# A minibinder on the helices of a MarR regulator

Our starting design is a 65-residue minibinder with three helices, set against a DNA-binding MarR family transcriptional regulator from Micromonospora. Every structure and every change in binding we discuss is a computational prediction, and none has been observed in an experiment.

Here is the target: MASAGAKDAGEELREQLRDLFKVLRPLRHQVAQGELAALSPGLVGVLSTVEKVSVARAGAGGCHSKDLADRFAVNPSTISRAVGALVRHGLVRREEDPTDKRAHFLTVTDAGRAILATADRWYDEMFRDTLSRWSPDDVTAFIAMLRRFTNELDGYLDRCPARRSCGPESDADAPELTGPELTGPELAALN

And here is the starting binder: MRFSLNFDEKEQERYNRFMEDIFDDDGDGSDEVEDIDFLIFFFGPINFRIARVFIRLFLIFFRDR

The two are predicted to dock like this:
């Protein structure tokens, strides 16, 4: 009974996530026509990450390109290109690390914060309109469930720091279409 | 069947190439690159590890469709 229900819920979740991705395309077009049109969306995402890491590492050396490369799971040269673009747009500044003149930390400029404020306004307006007919209790419940989902996915990534130990080979060896997967209860048992 | 979010080695290479194209000013402007670029914008401020998972889900769902 519970196993059959778990399988049905998994298929439904997969379909709902697929539908979510389809909805994101019209949202991309809306962002491309607004105040953020001059900057690629991905660069806004990098800019946001610089700000968050800078806040989190205030007093601990600040945000370095290495921190970004780790978060994006890409080569340092890839991040260096993205940071270079942000610097050329005047949104990020490289500052010398006084303890290592070859190292730089990254700070968001006032212009960069204005871009982030514009992005925040877009998020706020979009969510306000989307949730406008929801009761406050439903909004609260949705936020709590989304936070839990996000935290558990983040925890999964931390428990499997090496890609190969959590990689496709492991999943490819397991039953994929004929039996239940090791999800939910079995992941909890590993904690 | 299907709660797995992990890529095989070929799909991981594809992810790495998309990320390189996204941050290149002269990169390929294909619909897939632009969609992933937007996913970085949309999910990145939350947690980029999570954004990477959703990018992987996107590549699975729309490359096979």
């Amino acid at each position: 009974m519970a196993s059959a229900g778990a399988k049905d819920a998994g298929e439904e979740l997969r379909e709902q996530l697929r539908d979510l991705f389809k909805v994101l395309r019209p949202l991309r077009h809306q962002v491309a026509q607004g105040e953020l049109a001059a900057l690629s969306p991905g660069l806004v995402g990098v800019l946001s990450t610089v700000e968050k890491v800078s806040v989190a590492r205030a007093g601990a050396g600040g945000c370095h390109s290495k921190d970004l490369a780790d978060r994006f799971a890409v080569n340092p040269s890839t991040i260096s290109r993205a940071v270079g673009a942000l610097v050329r747009h005047g949104l990020v500044r490289r500052e010398e690390d006084p303890t290592d003149k070859r190292a730089h930390f990254l700070t968001v400029t006032d212009a960069g914060r204005a871009i982030l404020a514009t992005a925040d306004r877009w998020y706020d307006e979009m969510f306000r309109d989307t949730l406008s007919r929801w009761s406050p209790d439903d909004v609260t419940a949705f936020i709590a469930m989304l936070r839990r989902f996000t935290n558990e996915l983040d925890g999964y990534l931390d428990r499997c720091p090496a890609r190969r130990s959590c990689g496709p080979e492991s999943d490819a060896d397991a039953p994929e279409l004929t039996g239940p997967e090791l999800t939910g209860p079995e992941l909890a048992a590993l904690n | 069947m299907r709660f797995s979010l992990n890529f095989d080695e070929k799909e991981q290479e594809r992810y790495n190439r998309f990320m390189e194209d996204i941050f290149d000013d002269d990169g390929d402007g294909s619909d897939e690159v632009e969609d992933i670029d937007f996913l970085i914008f949309f999910f990145g401020p939350i947690n980029f590890r999570i954004a990477r998972v959703f990018i992987r889900l996107f590549l699975i769902f729309f490359r096979d469709r």

The binder's first helix rests Phe23 against target Val46, Thr78 and Ala82. Its second helix brings Phe38, Phe41 and Phe42 to a hydrophobic surface that includes target Leu24, Val31, Trp122 and Tyr123, while Glu34 and Asp35 pair with nearby target arginines. Its third helix gathers hydrophobic side chains around target Phe21.

Substitutions are always in the binder. Each mutant is built on the best design so far, which we call the template, and is compared with it.

## Around target Thr78 and Phe72

Carrying p.Phe23Tyr and p.Val53Phe, the binder is predicted to be about unchanged in binding. Tyr23 keeps the contacts with target Thr78 and Ala82, trades Val46 for Leu43, and hydrogen-bonds to the backbone of Gly42. Binder position 53 moves from target Leu157 to Leu153. These look like even exchanges, and the template stays.

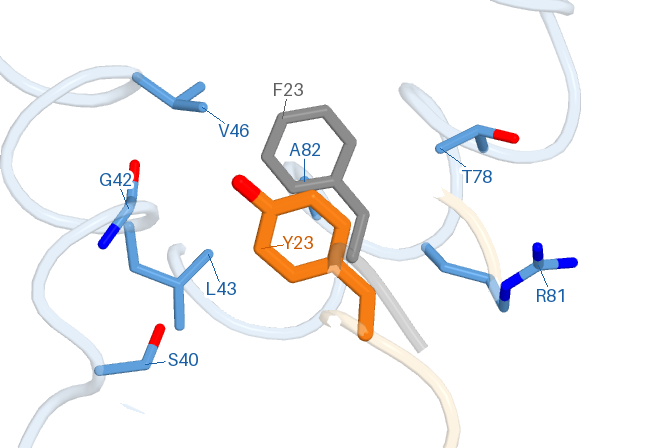
Here is p.Phe23Tyr near target Gly42, Leu43, Thr78 and Ala82, with the old side chain gray, the new one orange and target residues blue. Each close-up shows one of several predicted models, with close polar atoms joined by dashes; only those that persist from model to model count as bonds in the text.

Next, p.Phe48Val favors binding to the target in the model. The phenylalanine lies against target Arg71 and Phe72; valine keeps both and adds Thr49. Binder Arg52 also gains contact with target Phe72 and a hydrogen bond to the backbone of Arg71. Perhaps the smaller side chain lets its neighbor settle in. This mutant becomes the template.

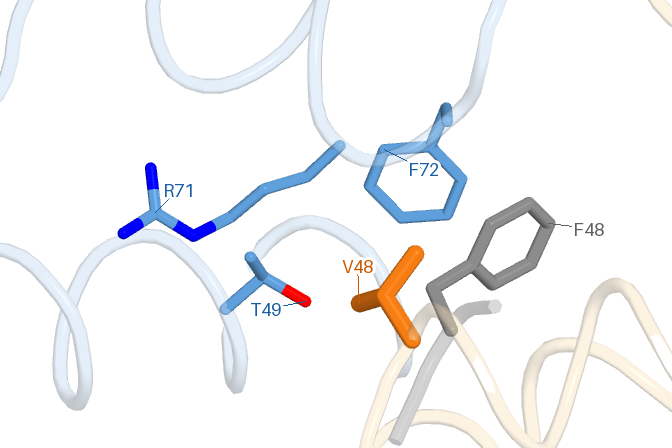
We see p.Phe48Val with target Thr49, Arg71 and Phe72.

With p.Asn6Ser introduced, the computed affinity holds steady. This loop asparagine only grazes target Cys160, Pro161 and Ala162, and serine finds no lasting partner. There is apparently little to lose, and we keep the template.

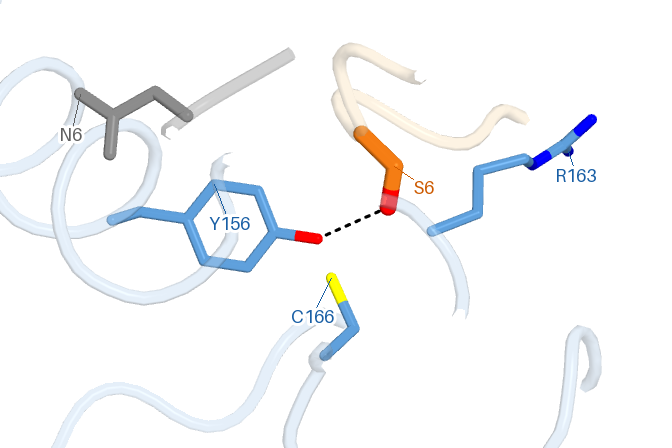
With the old binder laid onto the new pose, p.Asn6Ser is shown beside target Tyr156, Arg163 and Cys166.

## Around target Gly42 and the hydrophobic surface

Judged against the template, p.Asp37Glu with p.Ile46Arg confers greatly diminished predicted binding. In the template's second helix, Asp37 touches target Pro41 and hydrogen-bonds to the backbone of Gly42, while Ile46 just brushes target Lys52. The mutant cannot be placed reliably, so we have no new contacts to explain the loss, and we drop it.

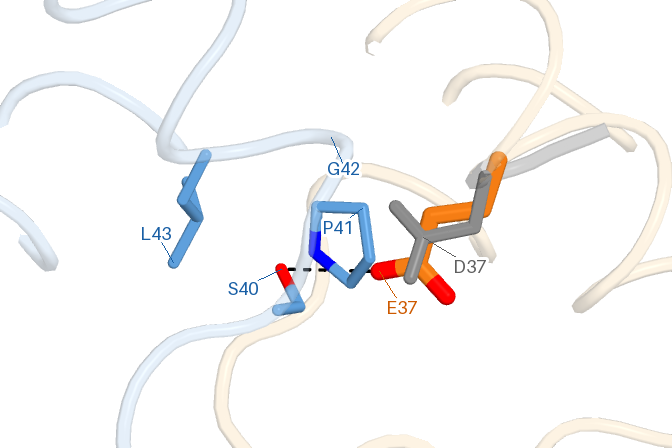
This view shows p.Asp37Glu with target Ser40, Pro41, Gly42 and Leu43.

Carrying p.Phe23Leu alone, the binder is predicted to be impaired in binding. The template's ring sits among target Leu43, Val46, Thr78 and Ala82, and with leucine the binder's position becomes uncertain. Since tyrosine is tolerated here, we can infer that the site prefers a broad aromatic ring to a merely hydrophobic side chain. Phe23 stays.

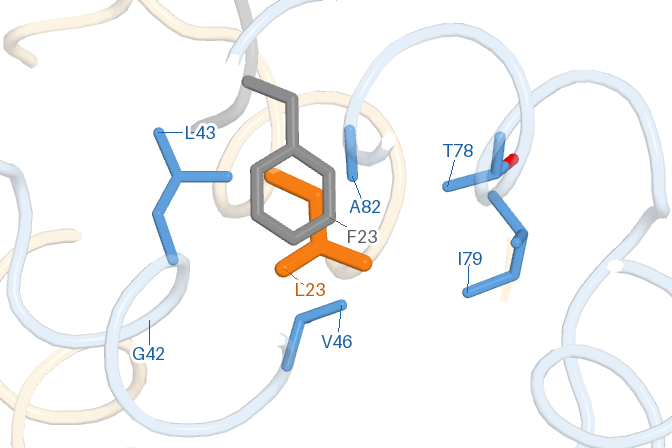
Here p.Phe23Leu appears among target Leu43, Val46, Thr78 and Ala82.

The combination of p.Phe41Leu, p.Phe42Met and p.Asn47Ala disfavors modelled binding. Binder Phe41 spans target Val31, Leu36, Pro41, Val44, Trp122 and Tyr123, and binder Phe42 meets target Leu24, Trp122, Tyr123 and Met126. Asn47 has no regular partner. No dependable arrangement emerges for the mutant. Losing both rings from this wide hydrophobic surface is the likely cause, though we cannot separate the substitutions, and none is kept.

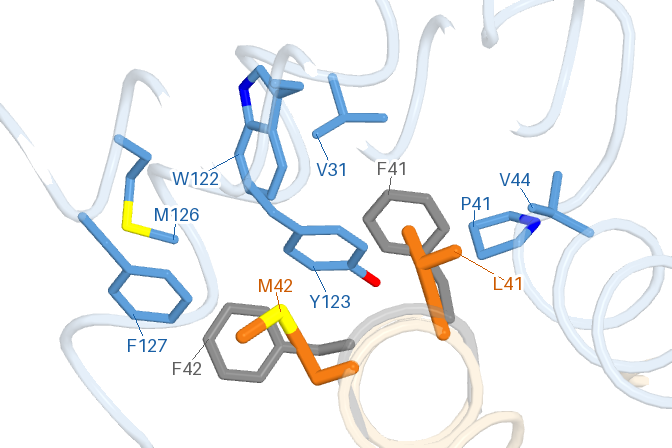
We see p.Phe41Leu and p.Phe42Met with target Val31, Pro41, Trp122, Tyr123 and Met126.

With p.Phe23Pro and p.Ile40Thr introduced, the predicted affinity falls. Pro23 leaves the site that held the ring and meets target Ser40 instead. Binder Ile40 rests against target Gly42 and Phe72, whereas threonine only skims them. The binder shifts, and its Asp25 loses the salt bridge to target Arg88. Both substitutions remove hydrophobic surface, and proline also suits a helix poorly, so either could contribute. The template stands.

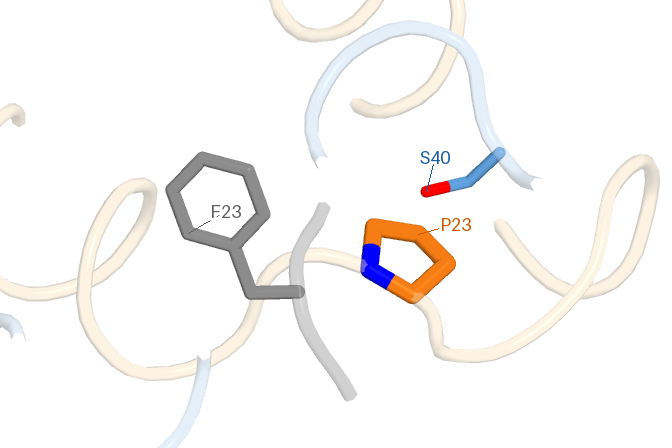
Here is p.Phe23Pro beside target Ser40, with the old binder laid onto the new pose.

Judged against the template, p.Leu39Val with p.Ile50Trp confers diminished computed binding. Binder Leu39 touches target Phe21, and Ile50 in the third helix touches target Thr150. Valine may fall short, or tryptophan may crowd its site, but the mutant's placement is too doubtful to tell. We set it aside.

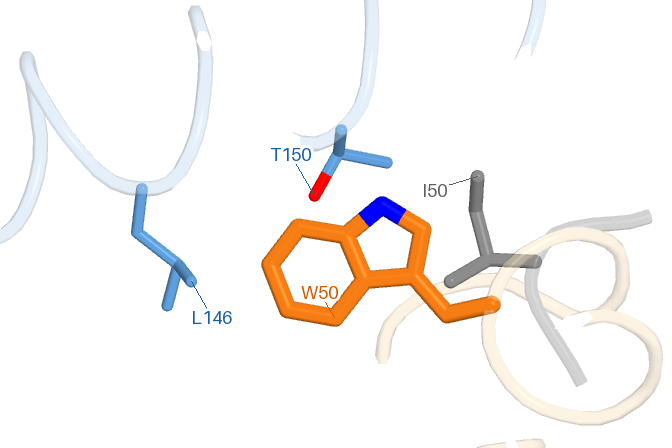
This is p.Ile50Trp with target Leu146 and Thr150.

Carrying p.Phe23Ile, p.Asp37Glu and p.Arg52Glu, the binder is predicted to be severely impaired in binding. Position 23 again loses its ring, and the carboxylate facing target Gly42 moves further out. Binder Arg52, which bonds to the backbone of target Arg71 and touches Phe72 and Ala73, has its charge reversed. Without a trustworthy model of the complex we cannot apportion the loss, and the template remains.

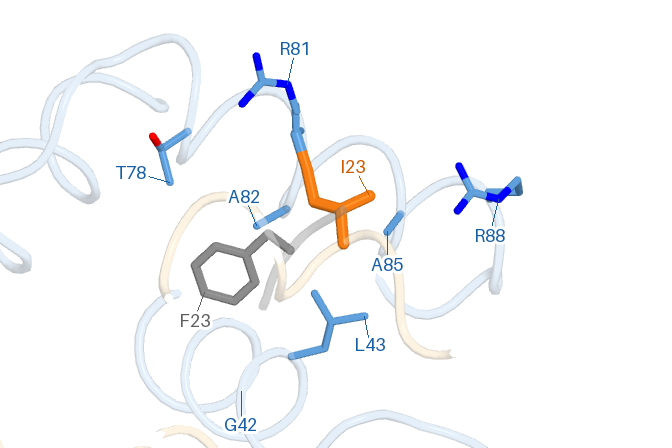
We see p.Phe23Ile with target Gly42, Leu43, Thr78 and Ala82.

## Along target Arg14 to Arg28

Together, p.Met1Ser, p.Leu5Trp and p.Phe61Leu strongly favor binding in the prediction. Neither residue at position 1 holds on to the target. In the same loop, Trp5 lightly touches target Leu17 and Tyr156, where leucine had no stable contact. In the third helix, Leu61 keeps the ring's contacts with target Arg14, Leu17, Arg18 and Phe21, and adds a backbone hydrogen bond to Arg18.

The whole binder shifts, bringing its Phe7 against target Leu157 but giving up salt bridges to target Arg88 and Asp158. A smaller residue at 61 may allow better seating, although the credit belongs to the set. This is our new template.

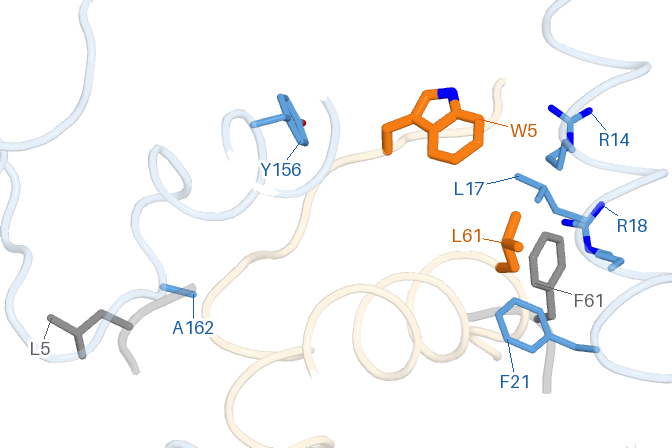
Here are p.Phe61Leu and p.Leu5Trp with target Arg14, Leu17, Arg18, Phe21 and Tyr156.

With p.Asp24Glu, p.Arg56Met and p.Leu61Phe introduced, the modelled affinity falls. Binder Glu24 makes a salt bridge with target Arg81, which aspartate hardly reaches. But Met56 loses the arginine's contact and hydrogen bond with target Leu157, and the restored Phe61 loses the bond to target Arg18 as the binder shifts. This fits a preference for leucine at 61 without isolating it. We retain the template.

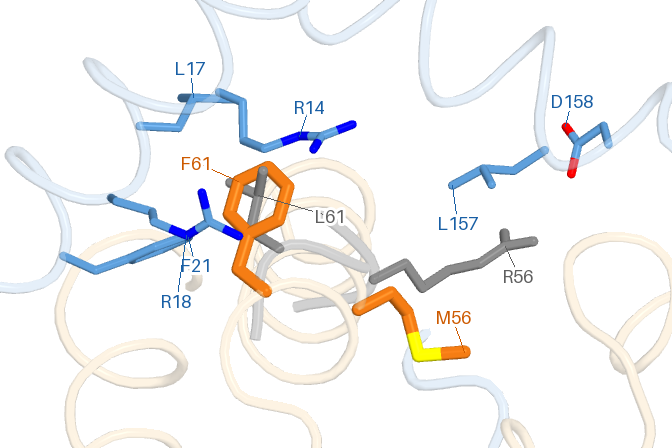
This view shows p.Leu61Phe and p.Arg56Met with target Arg14, Arg18, Phe21 and Leu157.

Judged against the template, p.Asp35Ile with p.Gly44Ala confers improved predicted binding. Both sit in the second helix. Asp35 forms salt bridges with target Arg25 and Arg28; isoleucine gives these up but still lies along Arg25, whose long side chain offers some nonpolar surface. Binder Asp31 now pairs with Arg25, and binder Asp25 regains target Arg88.

Meanwhile Ala44 settles against target Gly45, where the binder's glycine only brushed target Thr49 and Lys52. Alanine may both fill a small gap and steady the helix. We carry both substitutions forward.

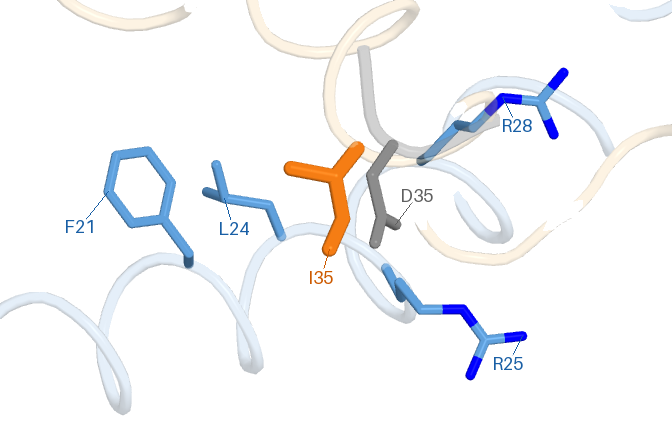
We see p.Asp35Ile with target Phe21, Leu24, Arg25 and Arg28.

## The second helix and its neighbors

Carrying p.Gly29Leu, p.Pro45Gly and p.Ile46Arg, the binder is predicted to be essentially unchanged in binding. Leu29, in a loop, makes a faint new contact with target Arg28, and binder Gly45 loses proline's contact with target Ser48 and its backbone bond to Lys52. Arg46 exchanges isoleucine's contact with target Tyr123 for salt bridges to Asp120 and Glu186. Binder Trp5 also moves from target Arg14 and Tyr156 over to Arg71, Phe72 and Ala73. Gains and losses may cancel, and the template stays.

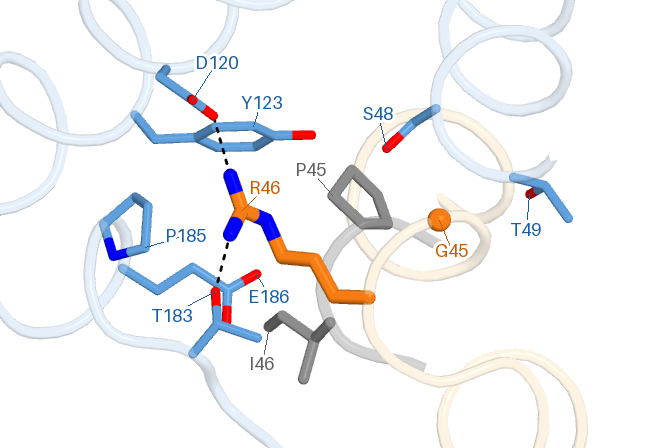
Here are p.Ile46Arg and p.Pro45Gly with target Ser48, Asp120, Tyr123 and Glu186.

The pair p.Asp37Glu and p.Phe38Met has a neutral influence on computed binding. Glu37 keeps the salt bridge that aspartate now makes with target Arg28, though it loses the hydrogen bond to Gly42. Met38 preserves the ring's contacts with target Leu24, Leu27 and Arg28, trading Trp122 for Pro41. Glutamate at 37, like arginine at 46, is thus tolerated here, so their earlier joint loss may depend on the pairing or on the older template. We adopt neither substitution in this mutant.

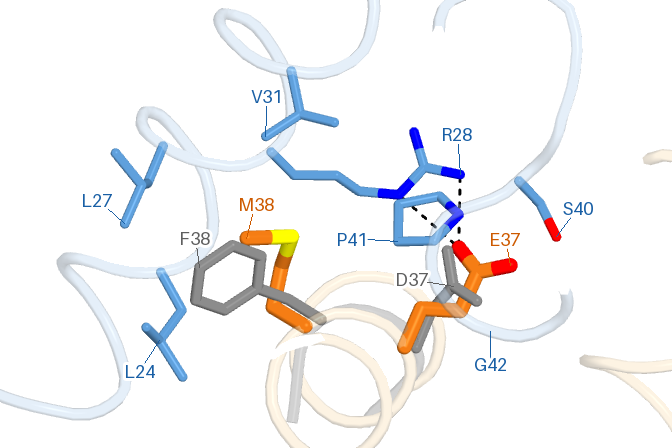
This is p.Phe38Met and p.Asp37Glu with target Leu24, Leu27, Arg28, Pro41 and Gly42.

With p.Glu13Arg and p.Ala51Leu introduced, the predicted affinity rises. Position 13, in the first helix, has no lasting target contact either way. In the third helix, Leu51 reaches target Phe72, which alanine does not. Binder Trp5 again moves to target Arg71, Phe72 and Ala73, but we have seen that move without a gain. The new hydrophobic contact is therefore a plausible explanation, though the charge reversal could matter too. This mutant becomes the template.

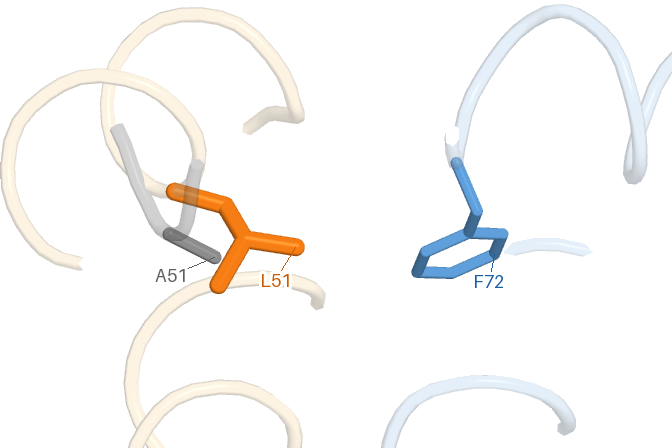
We see p.Ala51Leu beside target Phe72.

Judged against the template, p.Gly27Ala, p.Asp37Glu and p.Arg63Pro confer no real change in modelled binding. Loop positions 27 and 63 engage the target neither before nor after. Glu37 keeps aspartate's salt bridge to target Arg28, its contact with Pro41 and its hydrogen bond to Gly42. Either acid seems to serve here, and we keep the template.

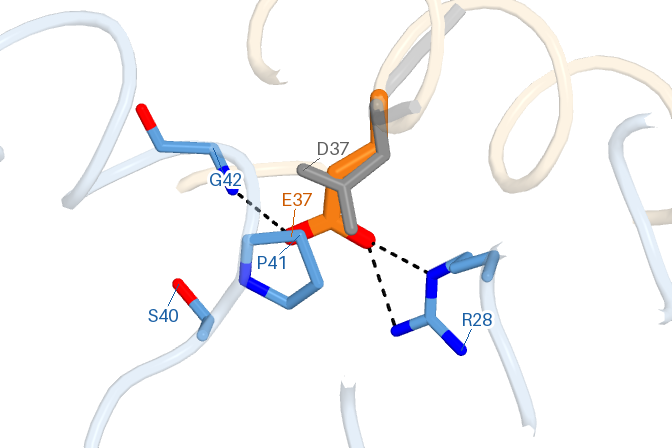
Here p.Asp37Glu appears with target Arg28, Ser40, Pro41 and Gly42.

Carrying p.Gly27Ala and p.Phe38Met, the binder is predicted to be about unchanged in binding. Ala27 again has no steady partner. Met38 holds target Leu24, Leu27 and Arg28 and adds Val31 and Pro41, while binder Phe42 picks up the contact with target Trp122 that position 38 loses. Flexible methionine appears able to stand in for the ring, and the template is unchanged.

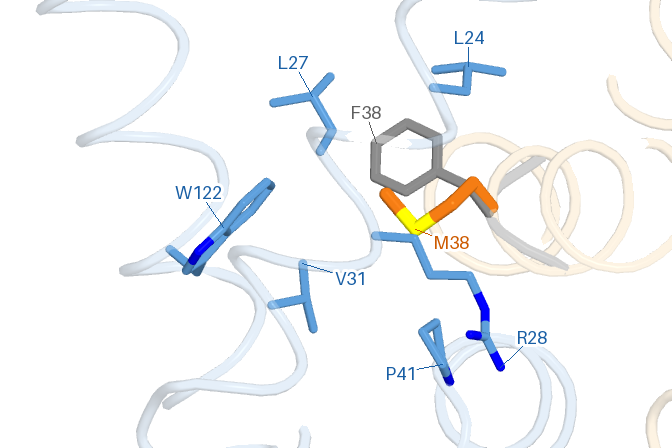
This view shows p.Phe38Met with target Leu24, Leu27, Arg28, Val31, Pro41 and Trp122.

## What this target wants from a binder

The best design overall carries p.Met1Ser, p.Leu5Trp, p.Glu13Arg, p.Asp35Ile, p.Gly44Ala, p.Phe48Val, p.Ala51Leu and p.Phe61Leu. It is predicted to bind far better than the starting design, with a confidently modelled interface.

Here is its sequence: SRFSWNFDEKEQRRYNRFMEDIFDDDGDGSDEVEIIDFLIFFFAPINVRILRVFIRLFLILFRDR

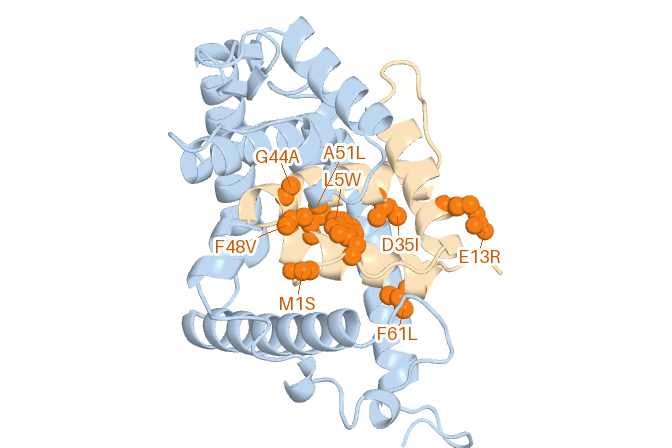
The whole final complex shows the target in pale blue, the binder in pale orange and the side chains that differ from the start as orange spheres.

The predictions favor an aromatic ring at binder position 23, against target Leu43, Thr78 and Ala82, and they support keeping binder Phe41 and Phe42 on the surface around target Trp122 and Tyr123. Position 38 accepts phenylalanine or methionine, and on the later templates position 37 accepts either acid beside target Arg28.

Near target Arg71 and Phe72, the predictions prefer valine to phenylalanine at binder position 48, the only gain traced to a single substitution. With less certainty, because they arrive in groups, they favor binder Trp5 and Leu51 by target Phe72, Ala44 against target Gly45, and Ile35 and Leu61 along the helix bearing target Phe21. Binder Arg52 and Arg56, which end up near target Asp154 and Leu157, also look worth keeping.

What the predictions advise against is a nonaromatic residue at 23, removing both rings at 41 and 42, or shortening Leu39 while enlarging Ile50. Nor do they reliably reward extra salt bridges: on this target, they lean toward hydrophobic side chains sized to fit their sites.